# A minibinder against a Gracilibacillus DUF2268 protein

The site on this DUF2268 domain-containing protein from Gracilibacillus posed a mixed chemical problem. It combined the edge of a strand with helices and loops carrying greasy, aromatic and charged side chains, so a binder had to cover nonpolar surface while finding partners for polar groups. Every structure and outcome described here was computed, and none was measured.

Target sequence: MTIHDTESGLKKLIKQLNQTTKQSVQEKYQLHQTYICKPLAPPFFPDVELPDIQNHLLRHGLFSPQTSPDVLTDWLKNDYNSKIERLYQKCKATWDGPATNIFVLPSNEEIRELKEWFDSNAGLSYPNKLFLFLSTSASSKELTALFLHEYSHTCRLDNFPKEESSYTLLDAVILEGIAEWIVRKLLGKSYGNKRVKWVPDQTFLNMWKKWVEPNSDIPRTHLKHDMVMYGGSGISKNAGYLIGYNLIHRYMAKNNQGSKALLKLSNEKILASIDLFSDKN

Starting binder, 89 residues: MDEKAAKGAFSSASREVAREYVRQLAEAFIEDIREELRRRGLLSEEGDRAVDRAREEFLATDLSKQPGDKAKLYKLLYPLVLREVRGAR

Predicted complex (target, then binder):
């Protein structure tokens, strides 16, 4: 479908915050829930309670209920909805991608992890919807990088639909590798994940054999899934992202037929083309 | 965390983002509680230090596993702070 009108809710929130000289944390949280999160309940989060929607989005980089109305006012001056609409129409046509419900909202600029590693932007992709959390100062290329990353997820998930319980670690590794490759190819290395770099063949193979290969079929709910993707227990931060990029980079160095074709390649086809995985290691 | 809201989602955000968010909210709630106790005349100098100890105790937990919902987090924090304040004798 389209880019949803989140700006009306933001304007109402700003008005409410400005009408009172002091709100408690709980009052600010309730205003945020009412004007930002309530429009997202049915139909976009069926069978999900409103506080859980709010918690989920906040934990993934949505602007804090404590964000000042001046910051939100400045954010609105960027006209991000129009910019994302144009990118969406172009990428949807180029990738033959699905109609998608897109929500553009301010990011939490007080989160150091986002500031240091992600230009204060964050994204959350589903098969049929996506959220873009943008800072007040996102450049045109930073905005484009986030959109390409998240919309490539939606496109890939649409090309390979399956039940949530059937998503595996391998699916996640390849999904993130494809997105990272696309961003770097179209915008340049500096707009990719700053924790992701090319590594030599032996380093890549060692990480693959240690962390991904023995765990490739585990579901998203398995404890090791997030340990591999994000780090933990002796695994470096964003390891799954780094491994995924290095996998896709090697595939595309040999078989580059463009990003549209890449989004449609099965996991099996990609893996079969990696020389390092042949019997002769 | 609520599996229904997360169903089908893929995020670029790490658990560190979630941890930092919960830290922000918890610190804000703890300051609201401190100010409430101060306004009611229920906070001695030692009680004020006890609020600091309660804050440090909570922040030492794995914040990515703590609730981020306002009602659940406040319900967790308020008794923790009161126990420390009352135990400061």

The binder met the target mainly through an extended N-terminal loop and helix 1, with further contacts from helix 3 and the loop before it. Each mutant was built on the working design, meaning the best one so far, and compared with it.

## The N-terminal loop and helix 1

In the S11M mutant, predicted binding was weaker than in the working design, and serine stayed. In the binder's loop, S11 had hydrogen-bonded to target H60 and, through its backbone, to target Y230 and Y241. Methionine lay against H60 and reached target L124, but kept only the Y241 bond. The added nonpolar contact apparently did not repay the lost polar ones.

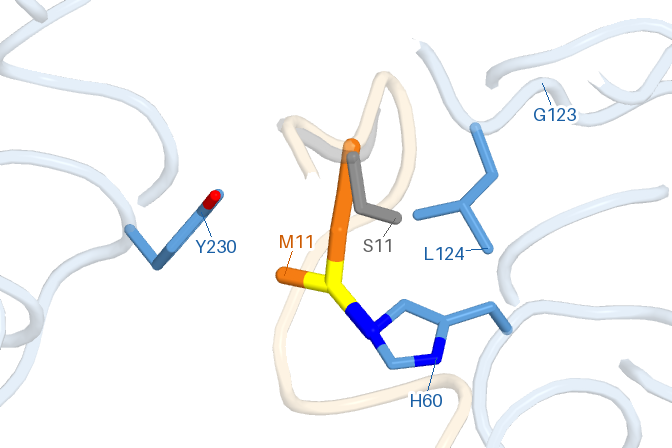
S11M, with the old side chain in gray, the new one in orange, and target H60, G123, L124 and Y230 in blue. These views use one predicted model apiece and draw its polar contacts as dashes; the text counts only contacts that most of the models share.

V22T gave about the same predicted affinity and was not kept. Valine and threonine alike only grazed target R59 from helix 1, which may be why trading a methyl for a hydroxyl mattered little, although some contacts shifted elsewhere.

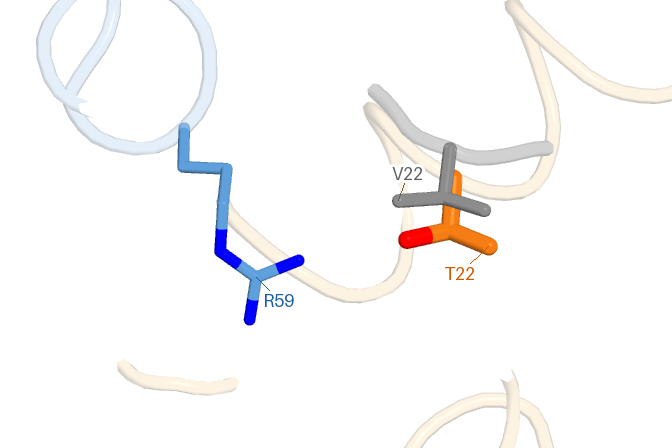
V22T beside target R59.

A13H on the binder left modelled binding roughly flat, so alanine remained. This loop residue had rested against target H60, whereas histidine lay on target L114, F118 and A122. Binder S11 also stopped packing against H60, so the gains and losses may have cancelled.

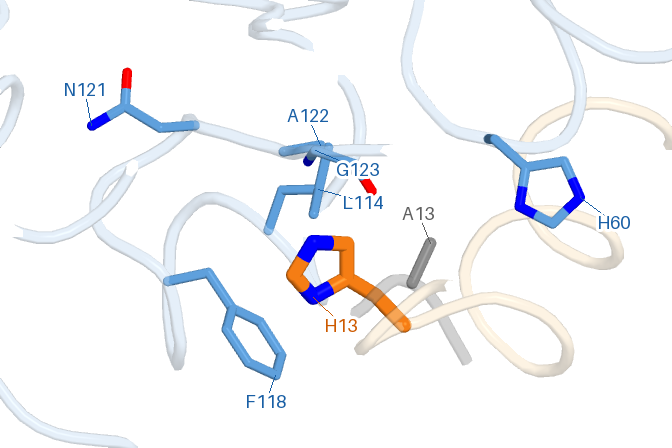
A13H with target H60, L114, F118, N121, A122 and G123.

The R15P mutant was predicted to bind more strongly and became the working design. Arginine, at the start of helix 1, had no lasting target partner. Proline settled against the ring of target Y230, as did the neighbouring binder S14. Proline is often comfortable in a helix's first turn, and it may have stiffened this junction while offering the tyrosine a nonpolar surface.

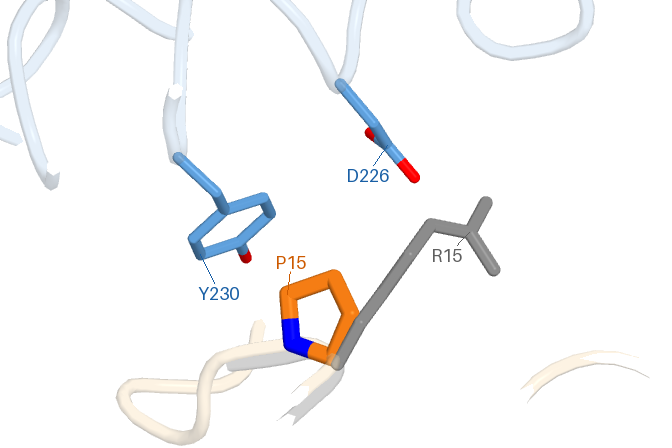
R15P near target D226 and Y230.

## The pocket around binder position 10

F10R produced no clear change in predicted affinity and was set aside. Like phenylalanine, arginine paired its backbone with target strand residue S125 and touched target L157, Y167, L175 and R220. It added a salt bridge to target E164, but placing its positive charge near R220 may have offset that.

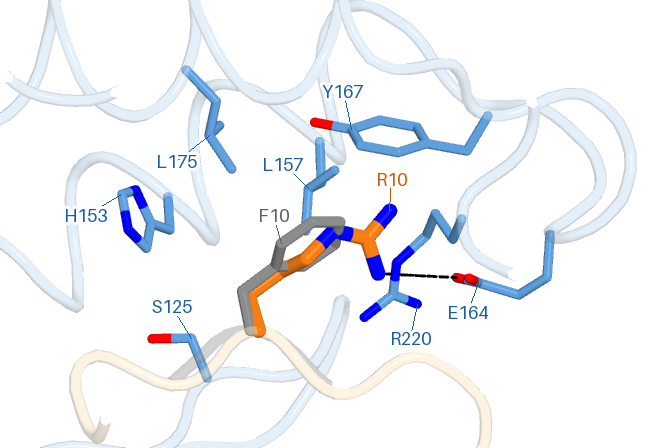
F10R among target S125, H153, L157, E164, Y167, L175 and R220.

With F10L, computed binding stayed about level, and phenylalanine was retained. Leucine kept the backbone bond to target S125 and the contact with L157, but left target Y167, L175 and R220 for Y126 and H153. Nearby, binder S11 lost its hold on target H60, while binder S12 gained hydrogen bonds to target D226 and Y230. The loop seemed able to adjust around a smaller side chain.

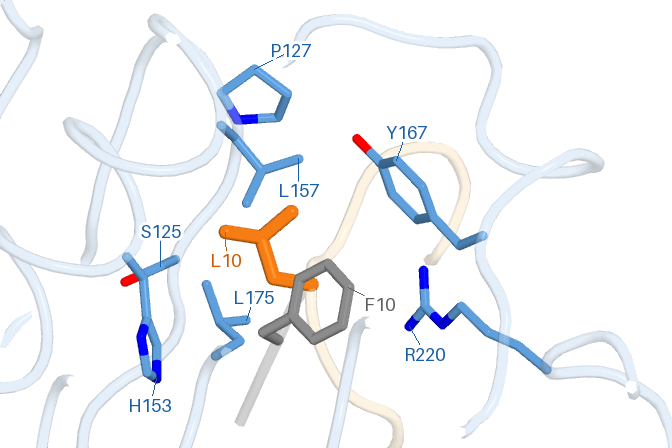
F10L among target S125, P127, H153, L157, Y167, L175 and R220.

## The target-facing side of helix 1

In the E20Y mutant, predicted binding was far weaker, and the edit was dropped. Glutamate had lain along target I111 and R112 and hydrogen-bonded to the backbone of target R112 and E113. Tyrosine instead touched target E110 and I111 and bonded to the E110 backbone, while binder F29 lost contact with target Q26. A carboxylate suits the exposed backbone NH groups at the start of a helix, and tyrosine probably could not fill that role.

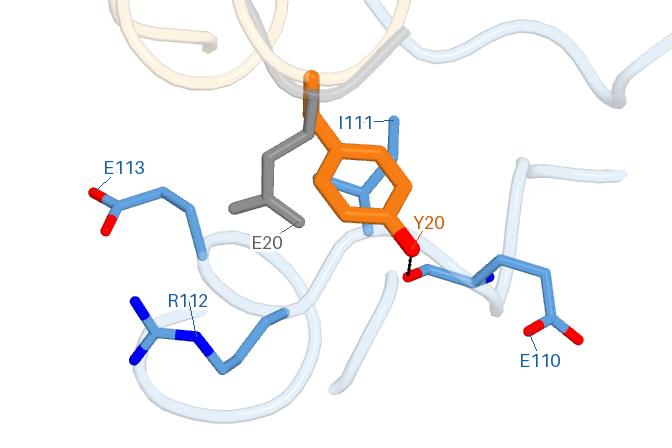
E20Y with target E110, I111, R112 and E113.

Q24N came out near parity in predicted affinity and was not adopted. Glutamine had hydrogen-bonded to target N108, whereas the shorter asparagine only brushed target E110 and I111. That bond appeared to contribute little.

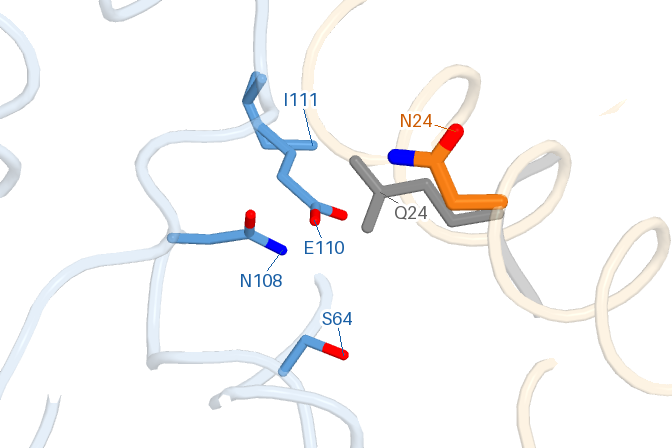
Q24N with target S64, N108, E110 and I111.

A18G on the binder raised predicted binding and joined R15P in the working design. Alanine had leaned on target R59, while glycine made a backbone-to-backbone hydrogen bond with it. Binder S64 lost its own backbone bond to R59. Glycine usually costs helix stability, but removing the methyl may have let the two chains approach closely enough to compensate.

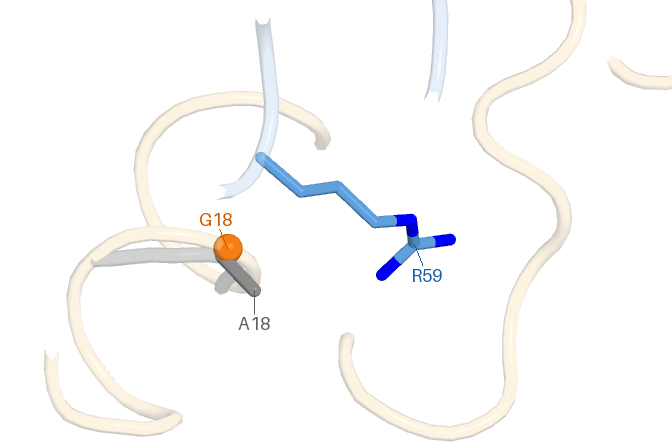
A18G beside target R59.

The E20I mutant was expected to bind more weakly than the working design and was discarded. Of the glutamate's target partners, isoleucine kept only I111, and binder V17 also came away from target H60. A hydrocarbon side chain cannot hydrogen-bond to the backbone of target R112 and E113, which likely explained the decline.

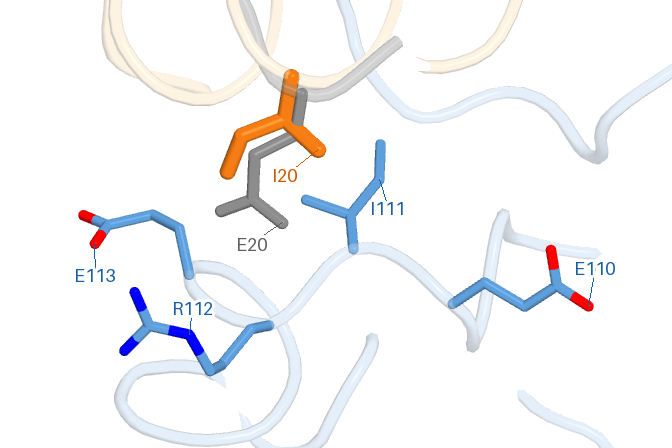
E20I with target E110, I111, R112 and E113.

E20W brought a loss of predicted affinity, so glutamate stayed. Tryptophan preserved the packing against target I111 and R112 but not the hydrogen bonds to the target backbone. Tyrosine, isoleucine and tryptophan all lost the bonds to R112 and E113, suggesting that these were the glutamate's main contribution.

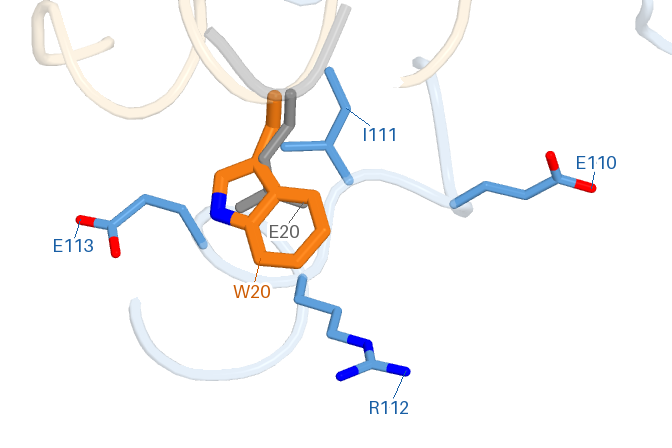
E20W with target E110, I111, R112 and E113.

In the L25P mutant, modelled binding was much weaker, and leucine was kept. Proline still touched target Y29, as leucine had, but contacts earlier in the helix changed. Binder G18 lost its backbone bond to target R59, and binder Y21 traded a hydrogen bond to target Y29 for one to target N55. Proline lacks the backbone NH needed in mid-helix, so here, unlike at position 15, it probably distorted helix 1.

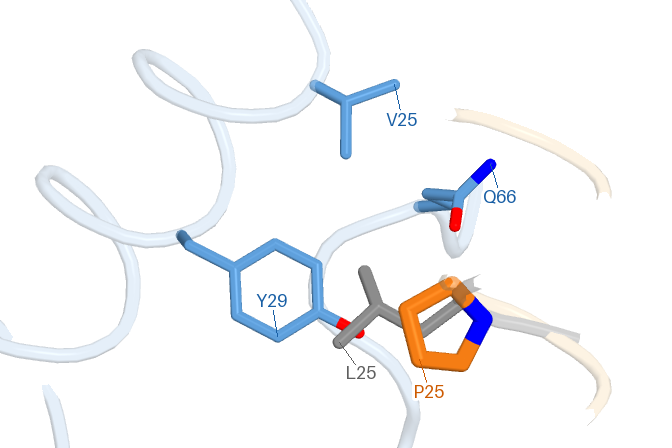
L25P with target V25, Y29 and Q66.

## The N-terminal loop and helix 3

G8R on the binder left predicted binding essentially unchanged and was not carried forward. The loop's backbone bond to target E164 persisted, and arginine added contacts with target P127, E164 and Y167. The cost of ordering a long, flexible side chain may have absorbed any benefit.

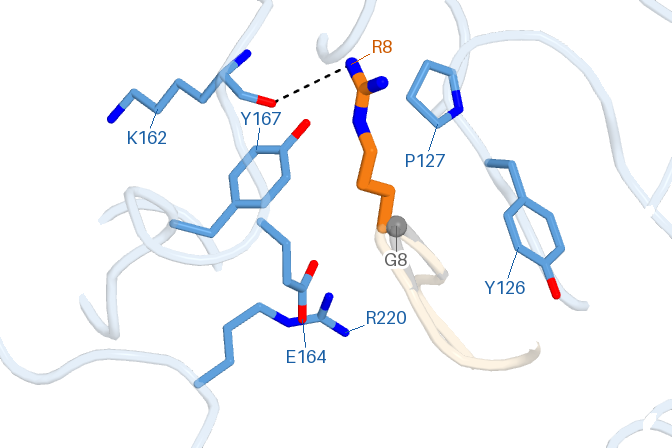
G8R with target Y126, P127, K162, E164, Y167 and R220.

F10A roughly matched the working design in predicted affinity and did not replace it. Alanine gave up the ring's packing with target L157, Y167, L175 and R220, sat against target S125 and H153, and bonded to R220 through its backbone. Binder S11 and S12 rearranged much as in F10L. Every residue tried here kept the backbone pairing with S125, which seemed to matter more than the side chain.

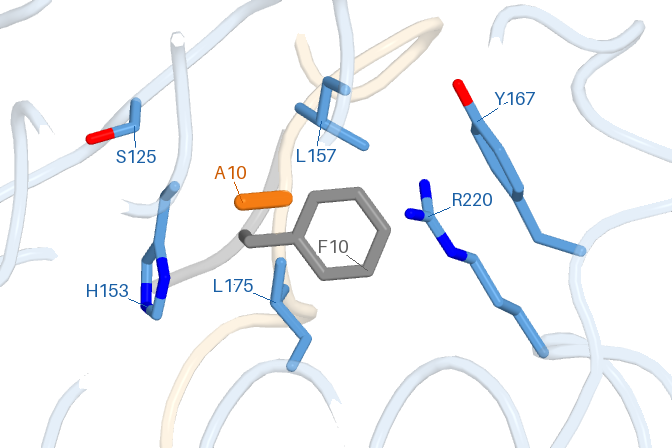
F10A among target S125, H153, L157, Y167, L175 and R220.

In the K70A mutant, predicted binding was stronger, and the edit entered the working design. Lysine and alanine both rested against target Y29 from helix 3, so the contacts did not explain the gain. One possibility was that alanine spared the cost of confining a long, charged side chain at the interface.

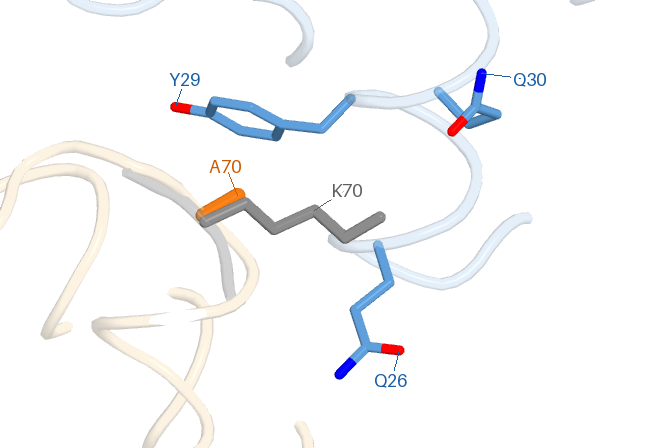
K70A with target Q26, Y29 and Q30.

A13T yielded similar predicted affinity and was left out. Like histidine earlier, threonine exchanged target H60 for target L114, F118 and A122. Binder S12 gained a hydrogen bond to target E150, but binder S11 and S14 lost contacts with target Y230, and S11 no longer packed against H60. Again the exchange appeared about even.

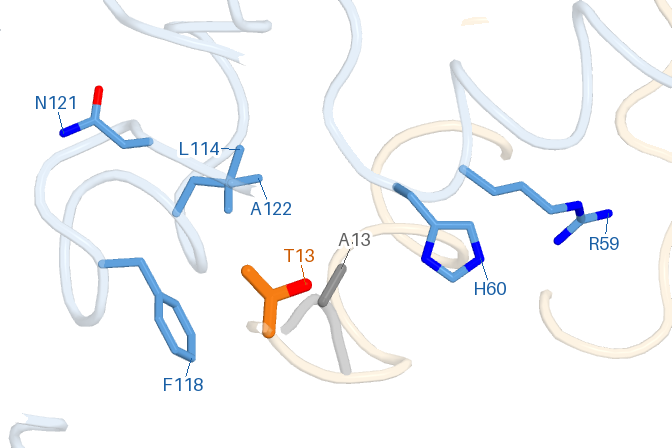
A13T with target R59, H60, L114, F118, N121 and A122.

## The interface as a whole

The best design was R15P/A18G/K70A. It ranked far above the start in predicted binding, and its interface was modelled with confidence.

Final binder sequence: MDEKAAKGAFSSASPEVGREYVRQLAEAFIEDIREELRRRGLLSEEGDRAVDRAREEFLATDLSKQPGDAAKLYKLLYPLVLREVRGAR

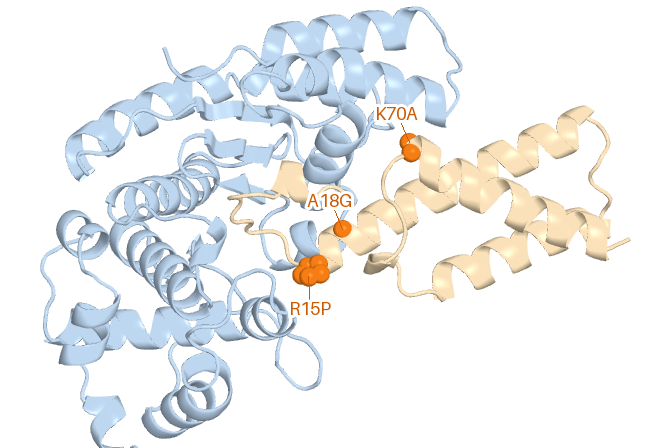
The final complex, with the target in pale blue, the binder in pale orange and the R15P/A18G/K70A positions as orange spheres.

The predictions favored a binder loop that paired its backbone, at positions 10 and 12, with target S125 and G123. Between them, serine at 11, hydrogen-bonded to target H60, did better than methionine. Binder positions 8, 10 and 13 tolerated the substitutions tried, but new side-chain contacts there brought no clear gain.

Along helix 1, they favored proline at 15 against target Y230, glycine at 18 beside the backbone of target R59, and glutamate at 20 bonded to the backbone of target R112 and E113. Conservative edits at 22 and 24 made little difference. Against target Y29, the preferred binder residues were leucine at 25 and a small, uncharged alanine at 70. The predictions argued most clearly against replacing the carboxylate at 20 with an aromatic or aliphatic group, and against proline in the middle of helix 1.